Target, tape measure chaperone: MSISISAIKAKTDKKYEVTLNYPGVAGFEVTLRYTPNHVLTRIMERSEKIIMVNGRAQGRESDVPKFCEAIAEEAMVSWEGLTVKKLADLILVDLEGSGVEDLDAEVPFSLANAADLLKECPAFMEFVTGSMTDIGNFRTI

Starting design, a 65-residue minibinder: GKKLYESMDVYYDEENDRVVVEVRLPNGEIEYFVFPANAEKNRYSVSYIIALVIFQVKVRYGDDQ

Computed backbone of the complex, before any changes:
Amino acid sequence: MSISISAIKAKTDKKYEVTLNYPGVAGFEVTLRYTPNHVLTRIMERSEKIIMVNGRAQGRESDVPKFCEAIAEEAMVSWEGLTVKKLADLILVDLEGSGVEDLDAEVPFSLANAADLLKECPAFMEFVTGSMTDIGNFRTI
Amino acid sequence: GKKLYESMDVYYDEENDRVVVEVRLPNGEIEYFVFPANAEKNRYSVSYIIALVIFQVKVRYGDDQ
């Protein structure tokens, strides 16, 4: 009997998920899916164009909204505890003009809301992309 | 640790209305990352752009997991 890494991986079909507290915002928890680098490379390639820079070399032109949508689709499962008040700590919004009276109301997880938060909050983008690629977050202790 | 890049230069390309991040890799090759600047949906801070570029460099050229 010989051990094959590819055979072991072929029998591994479960997605790995973890729930993490967003740093510095108590009660805001984000559930993420492990996303290995080859999947991320495909996400980046789908959300970019190859262009010529200064007439000499290939450049990668990013479609950031499309990248954010792809990250949300591939790596984000859910979140809990993102209140309107906490959202205002993460991004610049006019709460008076929004019409939202209950600052404790939660912003629901959705693809659109997740993509928007990734696009509007650099710290959140760094948290998600850093956490979803760190296999240590997904290992059983 | 492995060095991800030697230098990173950020400049605005007026002719094409875009932000360009020029990354010199440890092997001496240069990678260009480009962000259109001319639409509200594509206007991002320099710090956000740098964070995205660092992430992309890590995925393409960083340590395997």

The site has two parts. The binder's third strand pairs with a target strand, making backbone hydrogen bonds from binder Tyr32 and Val34 to target Arg60 and Ser62. Beside it, the binder's helix lays Tyr48, Leu52, Phe55, Gln56 and Val59 across a largely hydrophobic helical surface that includes target Leu40, Met44, Val64, Phe67 and Met125.

All structures and outcomes here are computed predictions, and none has been measured. Each trial modifies the parent, meaning the best design up to that point.

## Trial 1: Gln56Phe

With Gln56Phe in the binder's helix, the modelled interface improves. Glutamine rests against target Met44, and phenylalanine keeps that contact while also reaching target Phe67. A large aromatic ring probably suits these nonpolar neighbours better than a polar amide does, and it is broad enough to span them. This design becomes the parent.

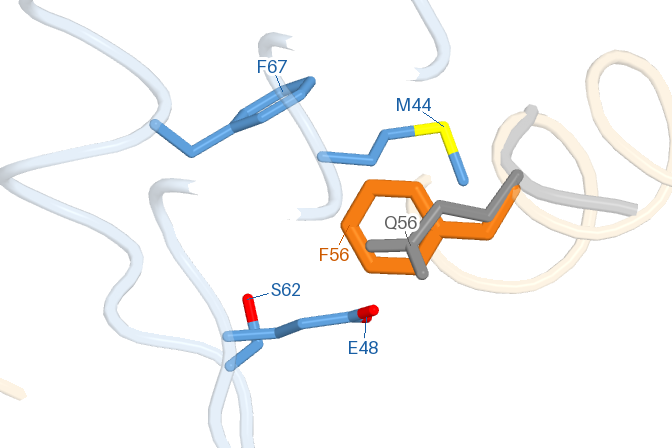
Gln56Phe, with the old side chain in gray, the new one in orange, and target Met44, Glu48, Ser62 and Phe67 in blue. In every panel, a dashed line is a polar contact in that particular model; a bond that most other predictions lack is treated as absent in the text.

## Trial 2: Phe33Tyr

Phe33Tyr, in the third strand, is expected to leave affinity about the same. Either ring lies against target Arg60, and the added hydroxyl finds no new partner. The aromatic face common to both residues seems to be what this contact uses. The parent keeps Phe33.

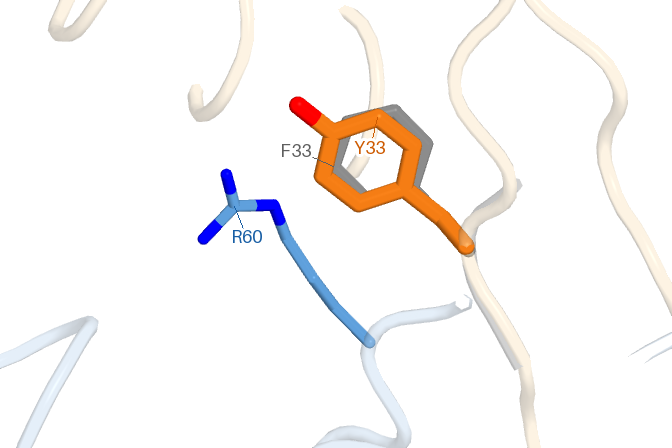
Phe33Tyr beside target Arg60.

## Trial 3: Lys41Arg + Val59Ile

Lys41Arg + Val59Ile gives a predicted binder comparable to the parent. In a binder loop, Lys41 only grazes target Pro65, and arginine makes no lasting contact. In the helix, isoleucine retains valine's packing against target Leu40 and Met44 and extends to Asn37. There appears to be room for a slightly larger branched side chain, with no evident benefit. Neither substitution is kept.

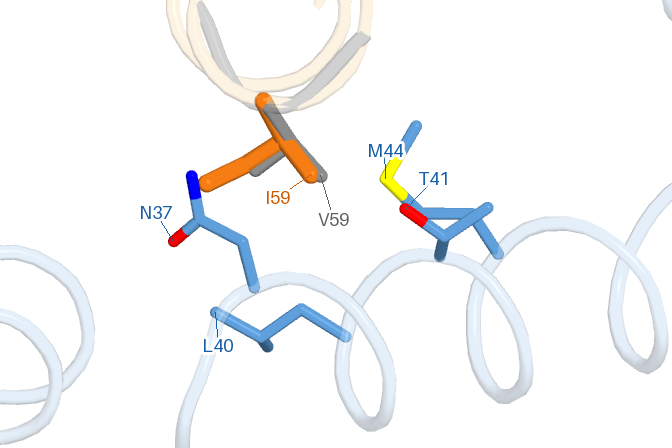
Val59Ile among target Asn37, Leu40, Thr41 and Met44.

## Trial 4: Ala37Leu

The modelled interface is essentially unchanged by Ala37Leu. This loop position has no stable contact with the target as either alanine or leucine, so the extra hydrophobic surface presumably has nothing there to cover. Ala37 stays.

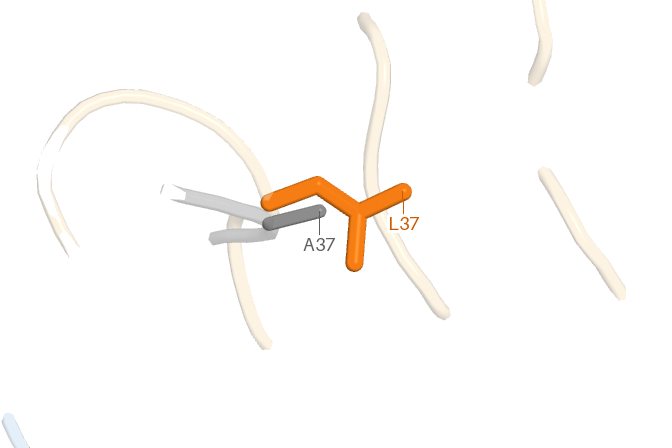
Ala37Leu, with no target residue near enough to be drawn.

## Trial 5: Phe56Leu

Phe56Leu is expected to reduce affinity sharply. Leucine still meets target Met44 from the helix but no longer reaches Phe67. The binder's strand changes too: Val34 loses its backbone hydrogen bond to target Ser62, Phe35 comes away from the same serine, and Tyr32 moves from target Ala57 to Gln58.

Hydrophobic character alone is evidently not enough at position 56. The original glutamine also misses target Phe67, at a smaller cost, so the disturbed strand pairing may contribute to the size of this loss. The parent retains Phe56.

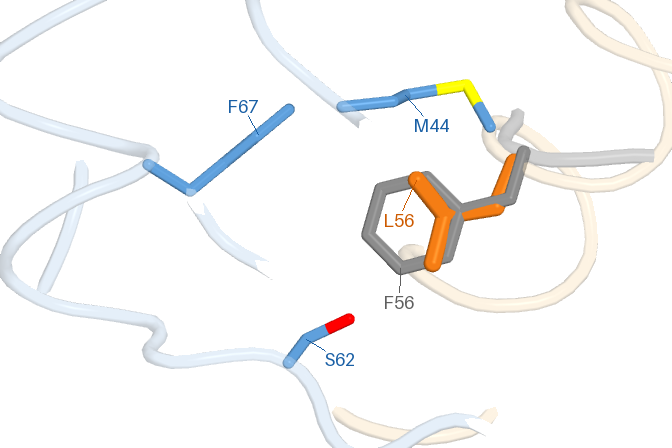
Phe56Leu with target Met44, Ser62 and Phe67.

## Trial 6: Phe56Ile + Val59Asn

Combining Phe56Ile + Val59Asn in the helix yields a far poorer predicted binder. In the parent, Phe56 covers target Met44 and Phe67, while Val59 covers Leu40 and Met44. The variant cannot be placed reliably on the target, so its contacts are unknown. Removing the ring and bringing an amide to a nonpolar patch could both do harm, but their effects cannot be separated. Both substitutions are discarded.

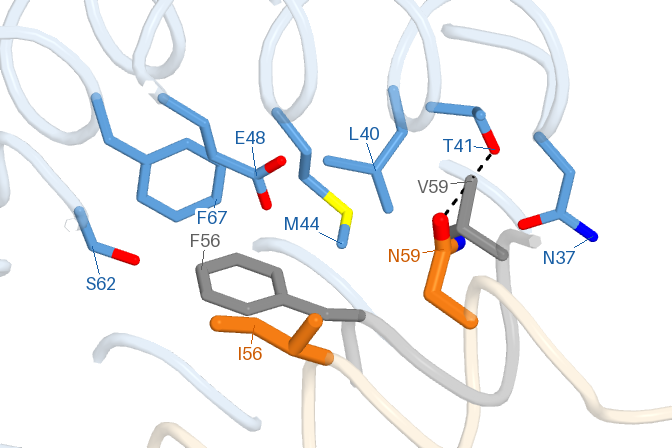
Phe56Ile + Val59Asn with nearby target residues, including Leu40, Met44 and Phe67.

## Trial 7: Glu31Pro

Glu31Pro makes little difference to predicted affinity. The glutamate, in the third strand, forms a salt bridge with target Arg60, whereas proline has no persistent target contact. The bridge therefore looks dispensable, as ion pairs often are when water competes for them. The parent is unchanged.

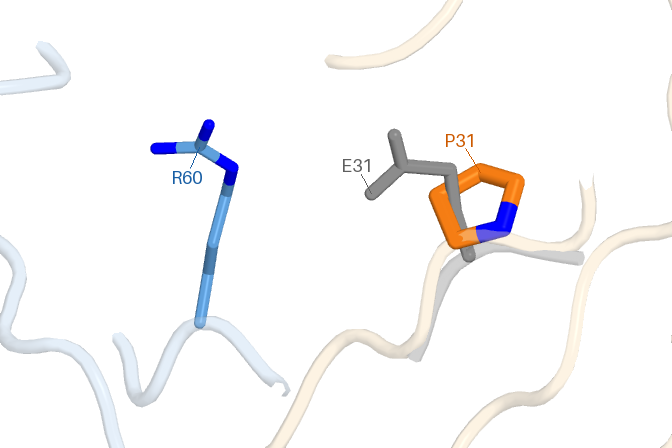
Glu31Pro next to target Arg60.

## Trial 8: Leu52Phe

The modelled interface deteriorates greatly with Leu52Phe. From the helix, leucine fits against target Val64, Phe67 and Met125, and phenylalanine holds on to Val64 only. Target Ser62 loses its backbone hydrogen bond with binder Val34 and its packing with Phe35, touching Phe56 instead. Binder Tyr32 again shifts from target Ala57 to Gln58.

A likely reading is that the rigid ring is too bulky for this spot and displaces the binder enough to loosen the strand pairing. Leu52 is retained.

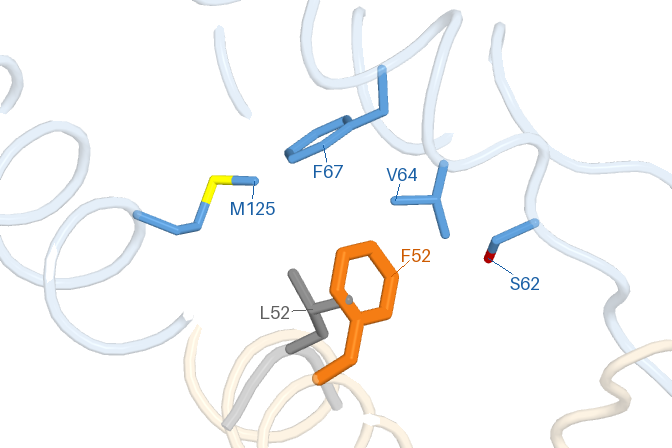
Leu52Phe among target Ser62, Val64, Phe67 and Met125.

## Trial 9: Lys41Met + Phe56Ala

Lys41Met + Phe56Ala is expected to reduce affinity by a wide margin. Methionine gives up the loop's faint contact with target Pro65, and alanine in the helix touches target Met44 but not Phe67. Nearby, binder Phe55 trades target Leu40 for Met132, and binder Tyr48 picks up target Val64. Loss of the ring is the likelier cause, given Phe56Leu, although the loop substitution is not tested separately. Neither is carried forward.

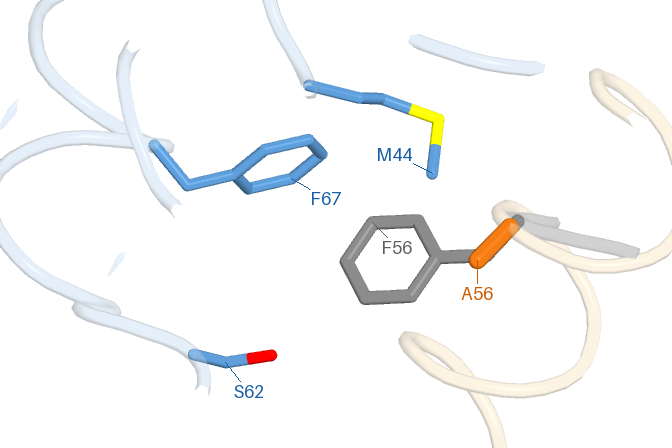
Phe56Ala facing target Met44, Ser62 and Phe67.

## Trial 10: Arg18Lys + Phe56Val

The design with Arg18Lys + Phe56Val is a much poorer predicted binder. In the second strand, Arg18 hydrogen-bonds to the backbone of target Met52, while lysine instead lies against target Glu61 and forms a salt bridge with it. In the helix, valine keeps target Met44 and loses Phe67.

Binder Phe55 gains target Met44, but binder Leu52 parts from target Val64 and Met125, and Pro36 from target Glu61. Weakened hydrophobic packing plausibly outweighs the new salt bridge, though the loss cannot be assigned to one substitution. The parent stands.

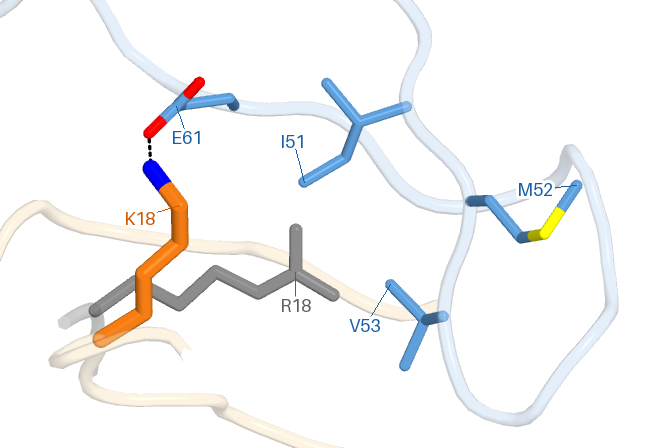
Arg18Lys near target Ile51, Met52, Val53 and Glu61.

## Trial 11: Phe35Glu

With Phe35Glu in the third strand, the modelled interface deteriorates. Phenylalanine contacts target Ser62 and Val64, but glutamate keeps only Ser62, which binder Phe56 now touches as well. A carboxylate is a poor partner for valine's methyl groups, so the lost nonpolar contact probably accounts for the decline. Phe35 stays.

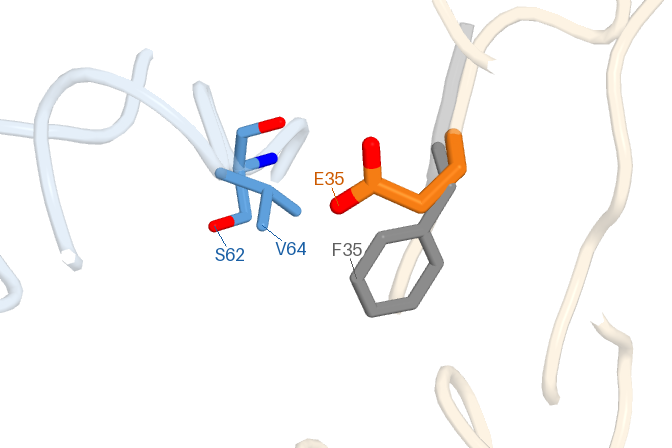
Phe35Glu beside target Ser62 and Val64.

## Trial 12: Arg18Met + Val59Asn

Arg18Met + Val59Asn is expected to reduce affinity severely. No dependable arrangement of the complex emerges, leaving only the parent's contacts to reason from. Methionine's side chain cannot replace the hydrogen bond from binder Arg18 to the backbone of target Met52, and asparagine puts a polar group where Val59 meets target Leu40 and Met44.

Val59Asn is shared with trial 6, which also lacks a reliable complex. That casts suspicion on it, but each time it has a companion substitution. The pair is dropped.

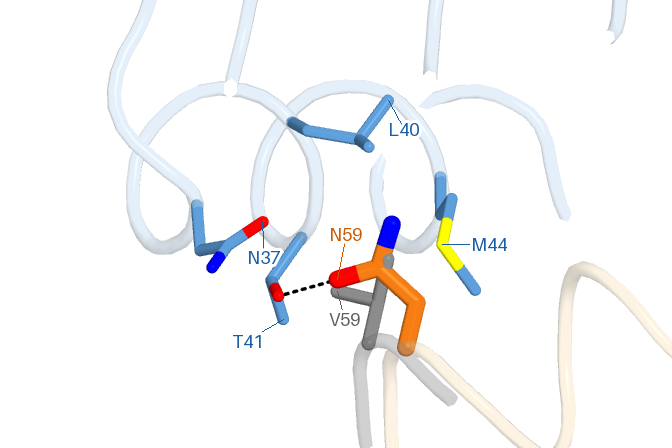
Val59Asn with target Asn37, Leu40, Thr41 and Met44.

## Trial 13: Tyr44Val + Arg60Glu

After Tyr44Val + Arg60Glu, the modelled interface is about as good as before. The loop tyrosine leans on target Val64, while the smaller valine only brushes Val64 and Lys119. In the helix, binder Arg60 forms a salt bridge with target Glu48 but sits near the like charge of target Arg60. Glutamate pairs with that target arginine instead and still rests on target Met44.

Binder Glu31 loses its own bridge to target Arg60, and binder Lys41 gains a backbone hydrogen bond to target Lys119. These gains and losses may roughly cancel. Neither substitution is adopted.

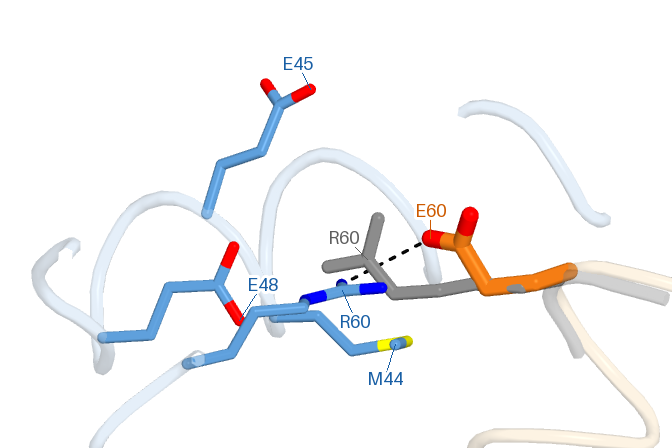
Binder Arg60Glu with target Met44, Glu45, Glu48 and Arg60.

## Trial 14: Tyr11Leu + Val59Met

Tyr11Leu + Val59Met produces a far poorer predicted binder. In the first strand, leucine loses tyrosine's slight contact with target Val53 and Asn54. In the helix, methionine meets target Leu40 and Met44 just as valine does.

The larger changes lie elsewhere. Binder Tyr48 gains a hydrogen bond to the backbone of target Lys119, and Phe55 and Phe56 reach target Met125 and Ser62, respectively. Meanwhile, binder Val34 loses its hydrogen bond to target Ser62, Phe35 leaves that serine, and Pro36 leaves target Glu61. The longer methionine may tilt the binder at the strand's expense, though Tyr11Leu could contribute. The parent remains as it is.

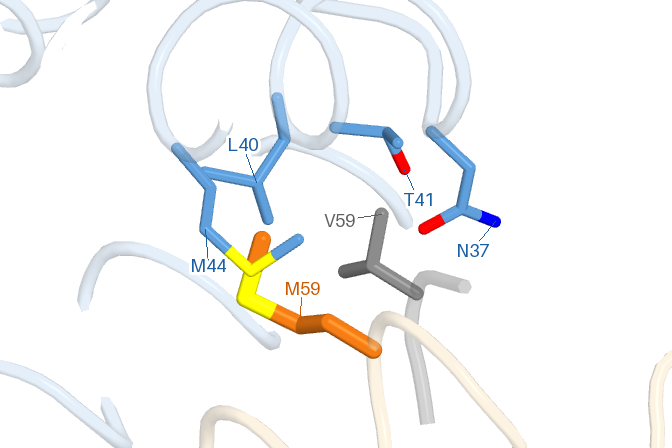
Val59Met among target Asn37, Leu40, Thr41 and Met44.

## Trial 15: Asn27Ser + Ser47Glu

Predicted affinity holds roughly steady with Asn27Ser + Ser47Glu. Loop position 27 does not engage the target with either residue. Ser47, in the helix, has no regular partner either, and glutamate there comes near the like charge of target Glu126. Any repulsion appears mild, perhaps because the side chain can turn toward water. Neither substitution is kept.

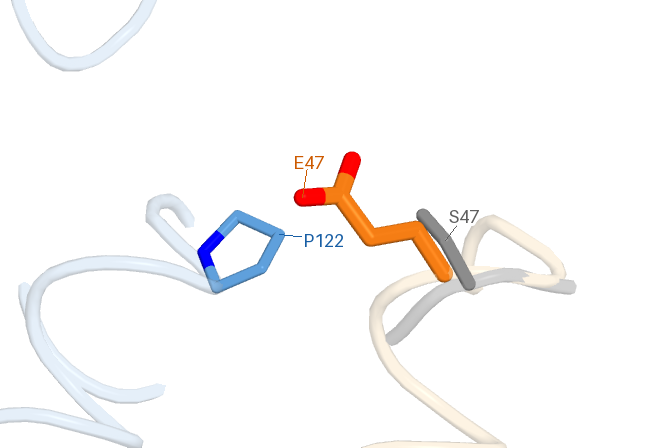
Ser47Glu near target Pro122.

## Trial 16: Phe35Tyr

Phe35Tyr causes the modelled interface to deteriorate severely. The ring on the third strand still touches target Val64 but loses Ser62, while binder Tyr11 gains a hydrogen bond to target Asn54. These modest contact changes do not fully explain so large a loss. The hydroxyl may be crowded or buried without a partner, which would agree with Phe35Glu in suggesting that polar groups fit poorly here. The parent keeps Phe35.

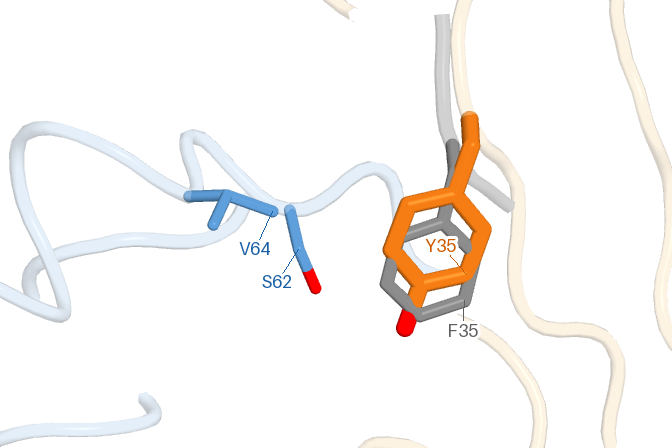
Phe35Tyr alongside target Ser62 and Val64.

## Trial 17: Ala39Glu + Ala51Val

Ala39Glu + Ala51Val is expected to enhance affinity. Loop position 39 has no sustained target contact before or after, and helix position 51 lies against target Glu126 as either alanine or valine, so no new partner explains the gain. Valine may cover more of that glutamate's nonpolar stem, or Glu39 may act indirectly through the loop or the overall charge. The credit belongs to the pair, and this design becomes the parent.

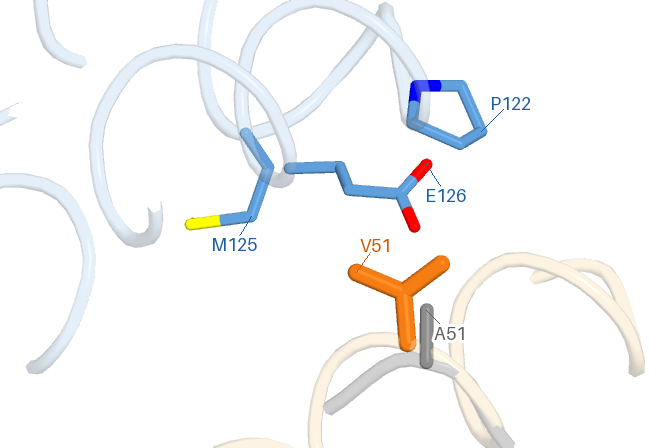
Ala51Val with target Pro122, Met125 and Glu126.

## Trial 18: Ser47Glu

On the new parent, Ser47Glu alone gives neither a better nor a poorer predicted binder. Serine and glutamate both lack a consistent target contact at this helix position. Together with trial 15, this suggests that position 47 lies outside the working interface. Ser47 stays.

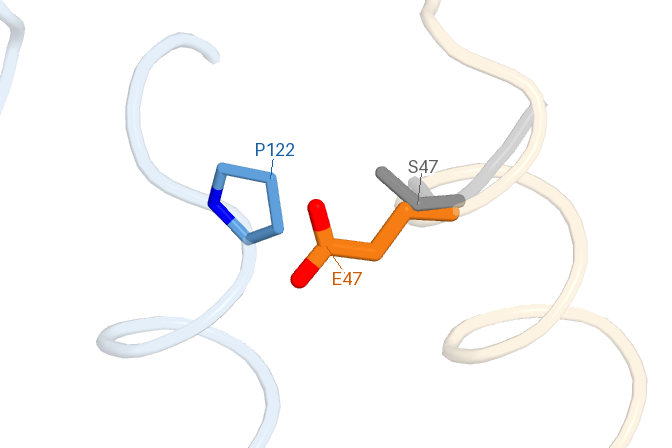
Ser47Glu shown with target Pro122.

## The resulting design

The best design overall comes from trial 17. It carries Ala39Glu + Ala51Val + Gln56Phe and is a better predicted binder than the starting design, with a confidently modelled interface.

Its sequence: GKKLYESMDVYYDEENDRVVVEVRLPNGEIEYFVFPANEEKNRYSVSYIIVLVIFFVKVRYGDDQ

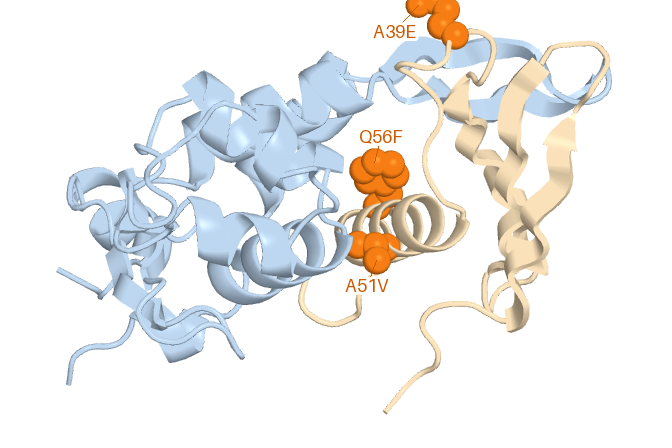
The whole final complex, with the target in pale blue, the binder in pale orange and the side chains that differ from the start as orange spheres.

## What this target wants

The predictions favor a binder that seats a hydrophobic helix face on the target while keeping its strand paired, through Tyr32 and Val34, with the backbone of target Arg60 and Ser62. On the helix, they favor phenylalanine at 56, spanning target Met44 and Phe67, and leucine at 52, against target Val64, Phe67 and Met125. Position 59 appears to suit a compact branched residue, valine or isoleucine. On the strand, position 35 does best as phenylalanine. Binder Tyr48 and Phe55 also carry the modelled interface, although, like Tyr32 and Val34, they are never varied. Glu39 and Val51 are favored as a pair.

The predictions argue against aliphatic replacements for Phe56, phenylalanine at 52, and a charge or hydroxyl at 35. Asparagine and methionine at 59 are suspect, though seen only alongside other substitutions. The changes tried at binder positions 27, 31, 33, 37 and 47, and at 44 and 60 together, make little difference. Predicted affinity seems to depend more on closely fitted nonpolar side chains than on salt bridges, and several large losses coincide with a helix substitution and a broken backbone hydrogen bond to target Ser62, so new helix packing should leave that pairing intact.